Substitutions in a nanobody modelled against riboflavin synthase

The target is riboflavin synthase from Alphaproteobacteria, possibly a single domain of it: MFSGIVTNLGKLTFFDKLKKVIAINSNLKNVNLGDSISCNGICLTVSKKENKTLFFNVSEETVSKTNLSKSTINDIINLEKSLKSGDEISGHLVFGHVDGISKVIKINNLGNSYEVLFETTKNISKFLIEKCSICLDGVSLTVNYVKKNNFKISIIPYTWKNTTFQNLKIGSTLNTEVDMLARYVFKALNK

The starting nanobody, numbered sequentially along its chain: EVQLVESGGGLVQAGGSLRLSCAASGFTTNDYIATWYRQAPGKEREWVAAIFPDGVTDYADSVKGRFTISRDNSKNTVYLQMNSLKPEDTAVYYCNVLDQIGPGRWRVYWGQGTQVTVSS

Structure prediction before any mutation:
Amino acid sequence: MFSGIVTNLGKLTFFDKLKKVIAINSNLKNVNLGDSISCNGICLTVSKKENKTLFFNVSEETVSKTNLSKSTINDIINLEKSLKSGDEISGHLVFGHVDGISKVIKINNLGNSYEVLFETTKNISKFLIEKCSICLDGVSLTVNYVKKNNFKISIIPYTWKNTTFQNLKIGSTLNTEVDMLARYVFKALNK
Amino acid sequence: EVQLVESGGGLVQAGGSLRLSCAASGFTTNDYIATWYRQAPGKEREWVAAIFPDGVTDYADSVKGRFTISRDNSKNTVYLQMNSLKPEDTAVYYCNVLDQIGPGRWRVYWGQGTQVTVSS
């Protein structure tokens, strides 16, 4: 369980696509074997730790369903440690189970914010409405606009500078998790 | 202080059934969301099922139709009934509770986990 508040940036230093193992180097502290870490919004479990490098086993399903399939060595990764018992959720409820991908169509720098337009799939967009929460590469954000399979977010400079969002380009693909409360409301209304 | 204790794990043959329990203490209301997660050795922690305050449930596709989440508010206990078990269901099962501490404010709690082993 995560809040979608990125605390650290890591670097992908190893990816064996055949053996399905990745390694991420970071300054993330107090990490033990078996801990759950959000890696670009993907809930992964630490299988090995060497100094500042964390190793994770990834499933074929995870690689195929996420932007990890397109990842290369030296890619920067958003990191968040799992919430502990008694922690208050600061962003929104994030499980770390990616529902799909959203692609950057347009980026506008407005000075006091960055406005980003995304294209996604119907399976995701059906859960989106204006002012709902969404998790993009492990970052909790608010949807400002939805039309068909397009949605728009506004990103404050702090979030832009301190996450992988600073490297976004048109065509960038982001791991997307819909808000669990939006799923609950959708299910309750449609029986 | 909220505490969660899982029980009901064990060894079972494929096609068998188990019922997991999560006993919760320190809650005063039924306004919590309960969730089951599982984790097999060397795999990612996987969401399994959720139950909401109004009794609405949701399931992962891998368990839909085989598992049932429920709760007994008189006992502050959440259950996971697991039927038609497969070797792939072998994991440590964790109870998770999202306690509403105010409008739009939630606290997370975890249990210690209970082992489920499904032999072929």
């Amino acid at each position: 369980m995560f809040s979608g508040i990125v605390t650290n940036l890591g670097k992908l230093t190893f990816f064996d696509k055949l053996k399905k193992v990745i390694a991420i180097n970071s300054n993330l502290k107090n990490v033990n074997l078996g801990d759950s870490i959000s890696c670009n919004g993907i809930c992964l479990t630490v299988s090995k730790k060497e100094n500042k490098t964390l190793f994770f086993n990834v499933s074929e399903e995870t690689v195929s369903k996420t932007n990890l399939s397109k990842s290369t060595i030296n890619d920067i990764i958003n990191l968040e440690k799992s919430l502990k018992s008694g922690d208050e959720i600061s962003g929104h409820l994030v499980f770390g189970h990616v529902d799909g991908i959203s692609k950057v169509i347009k980026i506008n720098n407005l000075g006091n914010s960055y406005e980003v337009l995304f294209e996604t799939t119907k399976n995701i967009s059906k859960f989106l409405i204006e002012k709902c929460s969404i998790c993009l590469d492990g970052v909790s954000l608010t949807v400002n606009y939805v039309k068909k399979n397009n949605f728009k977010i506004s990103i404050i400079p702090y979030t832009w500078k301190n996450t992988t969002f600073q490297n976004l380009k048109i065509g960038s693909t982001l791991n997307t998790e819909v808000d669990m409360l939006a799923r609950y409301v959708f299910k309750a209304l449609n029986k | 202080e909220v505490q969660l204790v899982e029980s009901g794990g064990g060894l079972v043959q494929a096609g068998g059934s188990l019922r997991l329990s999560c006993a919760a203490s320190g809650f005063t209301t039924n306004d919590y969301i309960a969730t089951w997660y599982r984790q097999a050795p060397g795999k990612e922690r996987e969401w399994v099922a959720a139950i909401f305050p109004d009794g609405v449930t949701d399931y992962a596709d891998s368990v839909k139709g085989r598992f049932t989440i429920s709760r007994d508010n008189s006992k502050n206990t959440v259950y996971l009934q697991m039927n038609s078990l497969k070797p792939e269901d072998t994991a440590v099962y964790y109870c998770n509770v999202l306690d509403q501490i105010g409008p739009g404010r939630w606290r997370v709690y975890w249990g210690q986990g209970t082992q489920v082993t499904v032999s072929s």

All structures and binding effects here are computed predictions, not measurements.

The first mutant carries Tyr109Leu in CDR3, and predicted binding is far weaker than for the starting design, which serves as the template. The binder's Tyr109 lies against Ser85 and Gly86 in a loop of the target. With leucine, the model cannot place the nanobody reliably. Glycine leaves the backbone exposed, and a flat ring may cover it better than a branched side chain can.

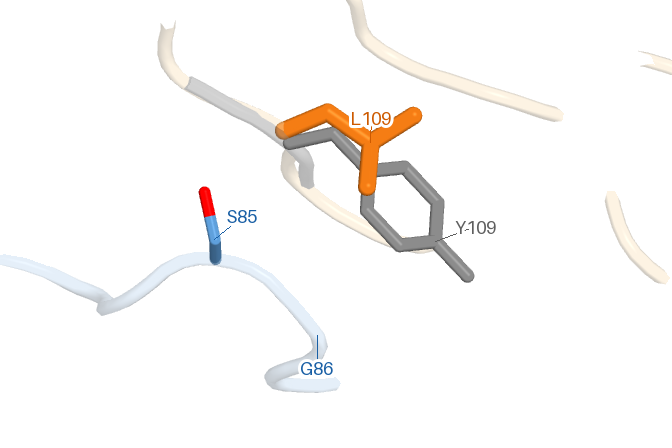
Tyr109Leu beside target Ser85 and Gly86, with the old side chain in gray, the new one in orange and target residues in blue. These views use one predicted model apiece and draw its polar contacts as dashes; the text counts only contacts that most of the models share.

Tyr109Asp, at the same position, is computed to be unfavorable. Aspartate makes a hydrogen bond to the backbone of target Gly86, but the ring's packing is gone and the binder's Arg107 loses its own bond to that backbone. The new polar contact apparently does not repay these losses.

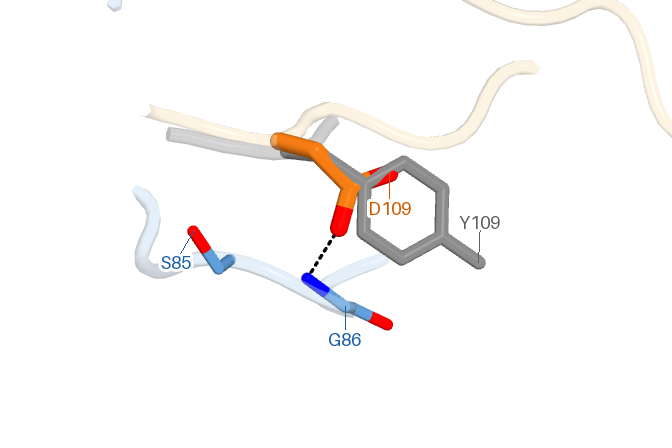
Tyr109Asp with target Ser85 and Gly86.

Leu98Ile, also in CDR3, leaves predicted binding essentially unchanged. Both side chains rest on target Met1 and Leu93. They are equal in size and similarly hydrophobic, and moving the branch point seems to matter little. The template keeps leucine.

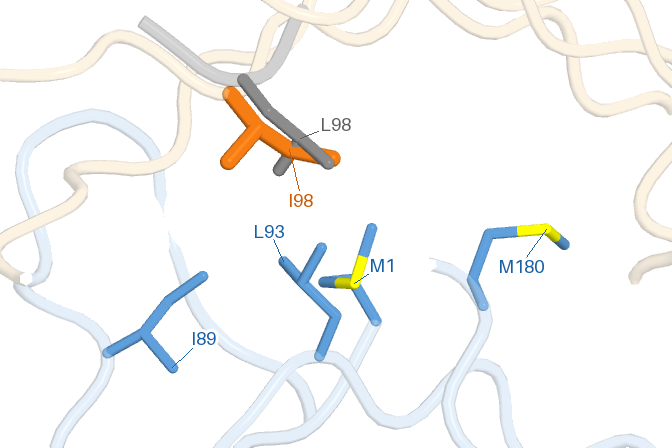
Leu98Ile among target Met1, Ile89, Leu93 and Met180.

The predicted effect of Arg107Lys in CDR3 is neutral. Arginine touches target Gly86 and hydrogen bonds to its backbone, whereas lysine lies along Asp87 and Glu88. A positive charge remains beside these acidic residues, which may offset the missing bond. The substitution is not kept.

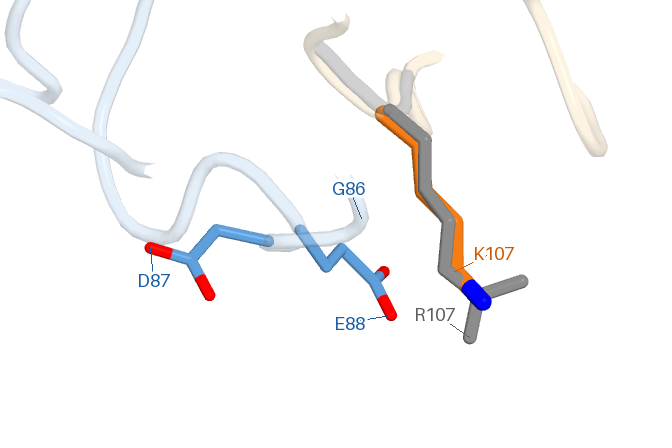
Arg107Lys near target Gly86, Asp87 and Glu88.

In CDR2, Thr57Gln makes no appreciable difference to predicted binding. The binder's Thr57 uses its backbone to hydrogen bond with Lys187, on a target helix, while the glutamine mutant only grazes that lysine. The bond seems dispensable in this mutant, and the template stays the same.

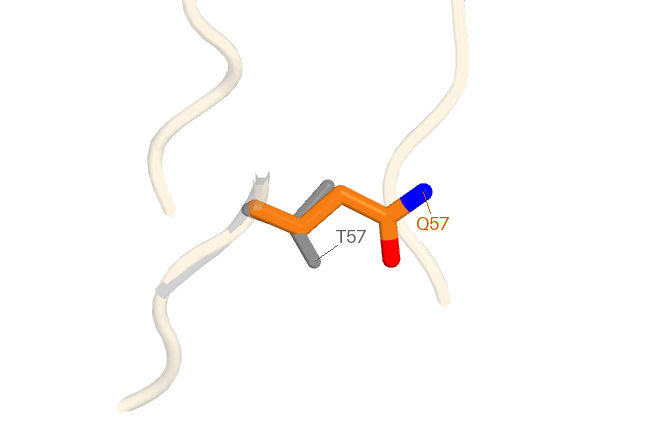
Thr57Gln, with no target residue near enough to be drawn.

With Tyr109Val in CDR3, the nanobody is much less likely to bind, by the model. Tyrosine's contact with target Ser85 and Gly86 gives way to a complex with no dependable arrangement. Both aliphatic replacements fare worse than aspartate, so hydrophobicity alone is evidently not what this position needs.

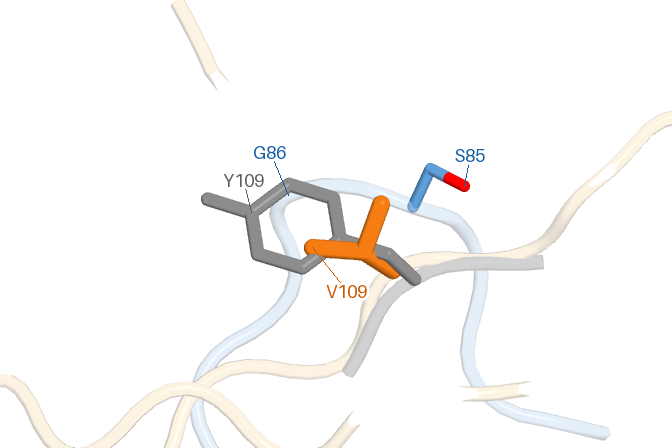
Tyr109Val next to target Ser85 and Gly86.

Asp54Thr in CDR2 has a negative predicted effect. Aspartate sits against Tyr184 of the target helix and hydrogen bonds to it, and threonine does both as well, so the contacts do not explain the decline. The carboxylate may be a better partner for the tyrosine, or may better support the CDR2 turn.

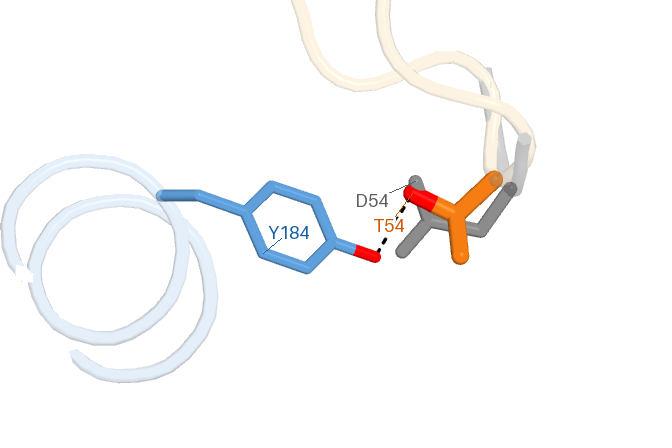
Asp54Thr beside target Tyr184.

Val108Glu in CDR3 is computed to be highly unfavorable. Valine nestles against target Met1 and Leu83 while its backbone hydrogen bonds to the backbone of Gly86 and Asp87. The glutamate mutant has no trustworthy bound structure. Burying a charge among hydrophobic side chains, close to the acidic Asp87, is probably costly.

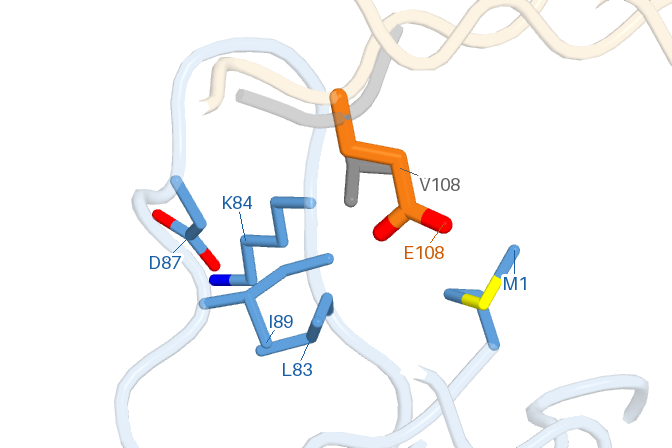
Val108Glu, overlaid on the template's pose, with target Met1, Leu83, Lys84, Asp87 and Ile89.

Predicted binding is weaker with Ile33Thr in CDR1. Isoleucine only brushes target Leu181, yet with threonine the model is unsure where the nanobody sits. So light a contact hardly accounts for this. Isoleucine may help support the neighboring binder loops in a way that a smaller, polar residue cannot.

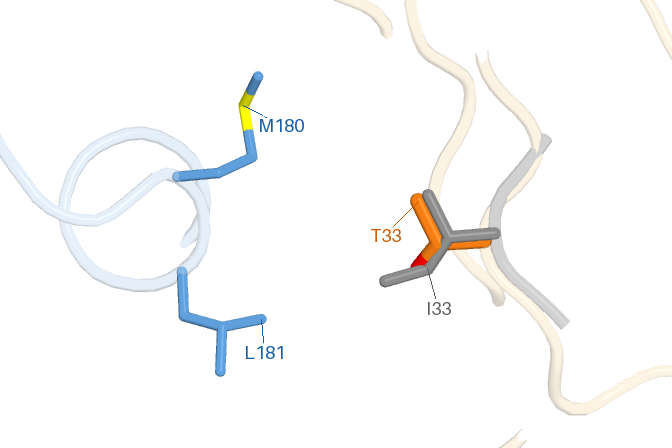
Ile33Thr near target Met180 and Leu181.

Leu98Asn in CDR3 gives stronger predicted binding. Leucine touches target Met1 and Leu93, and asparagine in this model touches just Leu93, so no added contact explains the gain. A neutral amide of similar size may suit the local shape of CDR3. This mutant becomes the template.

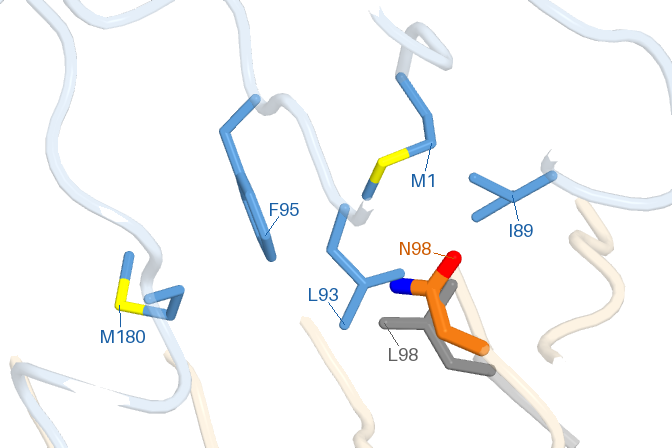
Leu98Asn among target Met1, Ile89, Leu93, Phe95 and Met180.

Thr57Ala in CDR2, made on the Asn98 template, is computed to be favorable. The binder's backbone hydrogen bond to target Lys187 is present before and after, and it needs no particular side chain. With glutamine neutral and alanine helpful, threonine's side chain seems to offer little, though the contacts do not show why the smaller residue is preferred. The template now holds Ala57 and Asn98.

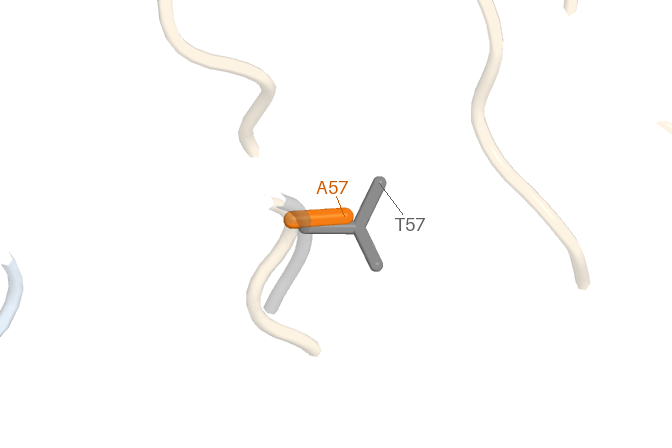
Thr57Ala, where no target residue lies close enough to be shown.

Asp54Leu in CDR2 makes predicted binding much weaker. Aspartate hydrogen bonds to target Tyr184 and packs against it, but the leucine mutant cannot be positioned with confidence. Leucine has a similar branched outline with neither charge nor hydrogen-bonding atoms in its side chain, which suggests that aspartate's chemistry matters more than its shape.

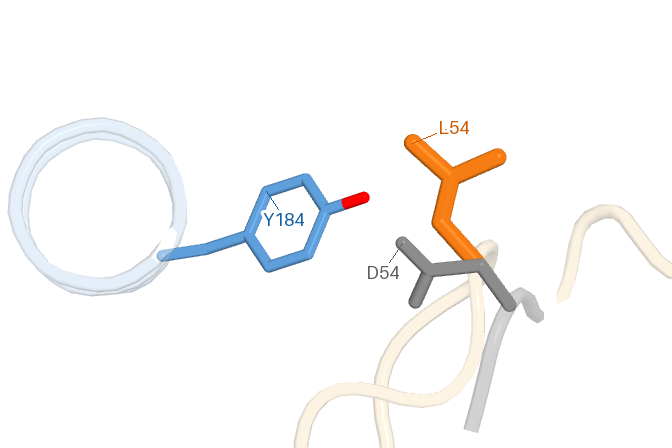
Asp54Leu, superimposed on the template's pose, with target Tyr184.

Thr35Ile in CDR1 is computed to be about neutral. Either residue packs against Phe95 in a target loop, but with isoleucine the binder's framework Tyr37 loses its contact with that ring. The larger side chain may simply trade one source of packing for another. Threonine stays.

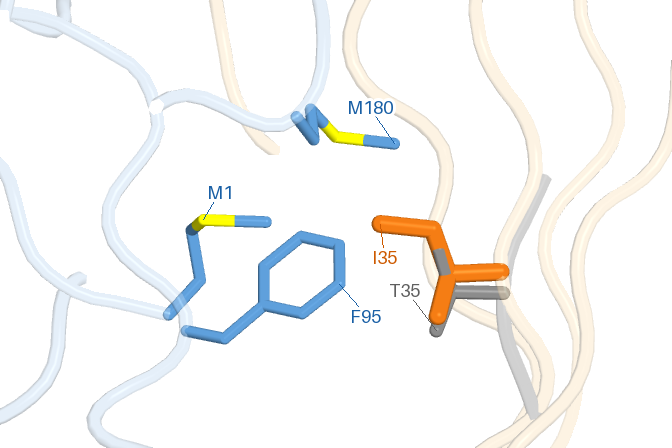
Thr35Ile with target Met1, Phe95 and Met180.

The Val108Phe mutant, altered in CDR3, is less likely to bind, by the model. In this template valine touches target Met1, Leu83 and Ile89. Phenylalanine keeps those contacts and the backbone bonds to Gly86 and Asp87, and also reaches Lys84 and Ser85. Elsewhere, however, the binder's Tyr109 comes off Ser85, its Trp110 comes off Met1, and its Glu44 loses a hydrogen bond to Ser59. The ring probably overfills the site and shifts the nanobody. Taken with the glutamate result, this points to a need for a compact nonpolar residue.

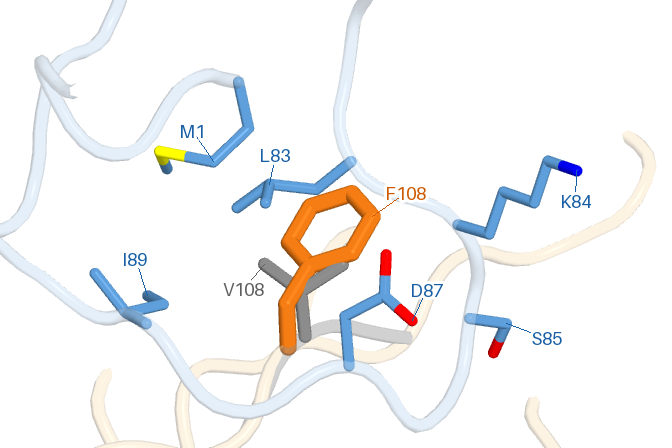
Val108Phe among target Met1, Leu83, Lys84, Ser85, Asp87 and Ile89.

For Asp54Pro in CDR2, the predicted effect is negative. Proline still leans on target Tyr184 but cannot make aspartate's hydrogen bond, and it also constrains the loop backbone. Since threonine keeps a bond and still falls short, the missing bond is probably only part of the cost.

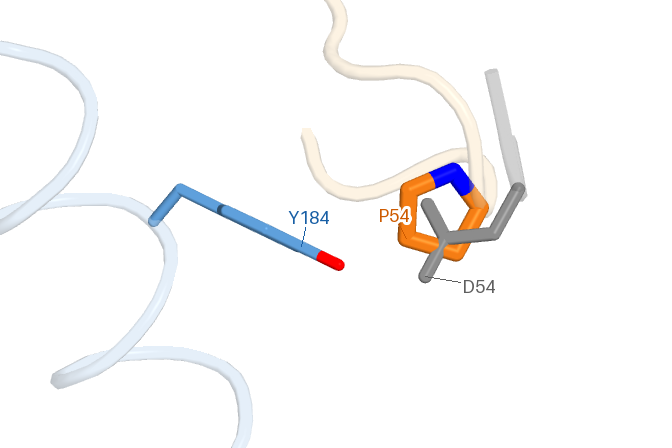
Asp54Pro against target Tyr184.

With Trp106Tyr in CDR3, the nanobody is more likely to bind, by the model. Tryptophan packs on target Ile89, Leu93 and Leu181, and its backbone pairs with that of Ile89. Tyrosine preserves the pairing and the packing on Ile89 and Leu93 but no longer reaches Leu181. The smaller ring may fit more easily against the target loop, although the contacts alone do not establish this. Tyr106 joins Ala57 and Asn98 in the template.

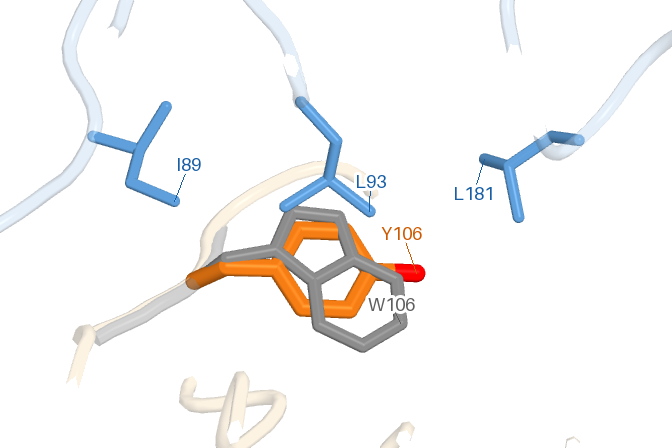
Trp106Tyr beside target Ile89, Leu93 and Leu181.

Asn98Asp in CDR3 is computed to be very unfavorable. In the current template asparagine contacts both Met1 and Leu93 of the target, while aspartate leaves the model without a convincing complex. The two residues are almost the same shape, which implicates the charge. This nonpolar patch accepts leucine, isoleucine and asparagine, but a carboxylate probably pays too much to shed its water there.

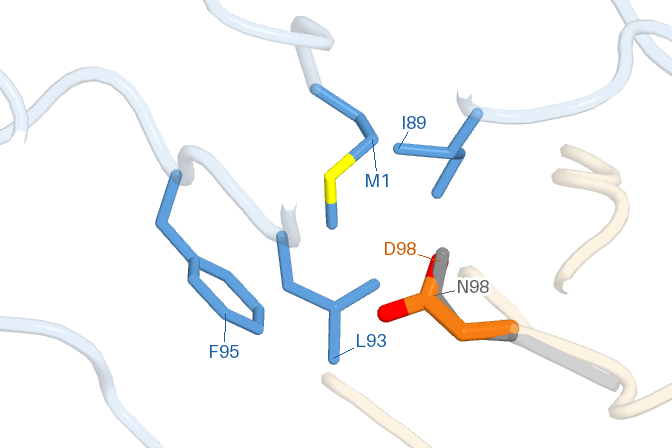
Asn98Asp, placed on the template's pose, with target Met1, Ile89, Leu93 and Phe95.

Asp54Ile in CDR2 weakens predicted binding. Isoleucine maintains the packing on target Tyr184 and gives up the hydrogen bond. Every replacement tried here removes the carboxylate and does worse, consistent with a role for that group, though the contacts do not say why leucine is the most damaging. The template keeps aspartate.

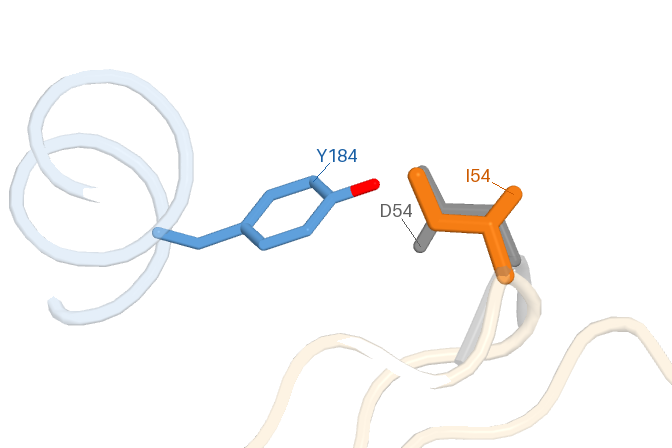
Asp54Ile next to target Tyr184.

The best design overall carries Thr57Ala, Leu98Asn and Trp106Tyr. Its predicted binding is far stronger than that of the starting nanobody, and its interface is modelled with confidence.

Its sequence is: EVQLVESGGGLVQAGGSLRLSCAASGFTTNDYIATWYRQAPGKEREWVAAIFPDGVADYADSVKGRFTISRDNSKNTVYLQMNSLKPEDTAVYYCNVNDQIGPGRYRVYWGQGTQVTVSS

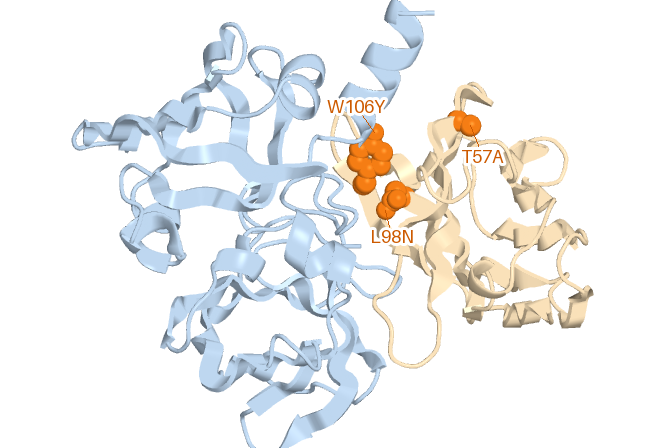
The whole final complex, with the target in pale blue, the binder in pale orange and the side chains that differ from the start as orange spheres.

The predictions favor a binder whose CDR3 runs along the target loop from Leu83 to Ile89, held by backbone hydrogen bonds from binder residues 106, 108 and 110. Position 108 does best with a compact hydrophobic side chain, valine, against target Met1, Leu83 and Ile89. Position 109 favors tyrosine over target Ser85 and Gly86, and position 106 favors tyrosine rather than the bulkier tryptophan. Position 98, by target Met1 and Leu93, needs to be uncharged, with asparagine the best tried. The binder's Arg105 and Arg107 form salt bridges with target Glu88 in the final model, and lysine is tolerated at 107.

On the target helix, the predictions favor aspartate at binder position 54, hydrogen bonded to Tyr184, and alanine at 57, whose backbone meets Lys187. Isoleucine is preferred to threonine at 33 despite little direct contact. Other modelled contacts were not tested by substitution. The binder's Phe52 covers target Met180, Leu181 and Tyr184, and its Asp58 pairs with Arg183 and Lys187. In the framework, Tyr37 and Trp47 pack on target Phe95, Gln39 hydrogen bonds to Thr45, and Glu44 to Ser59 and Thr62.

By the model, the changes to avoid are a negative charge at binder position 98 or 108, a large ring at 108, and loss of the ring at 109 or the carboxylate at 54. Extra contact is not in itself rewarded: the favorable substitutions all keep or reduce side-chain size and introduce no charge.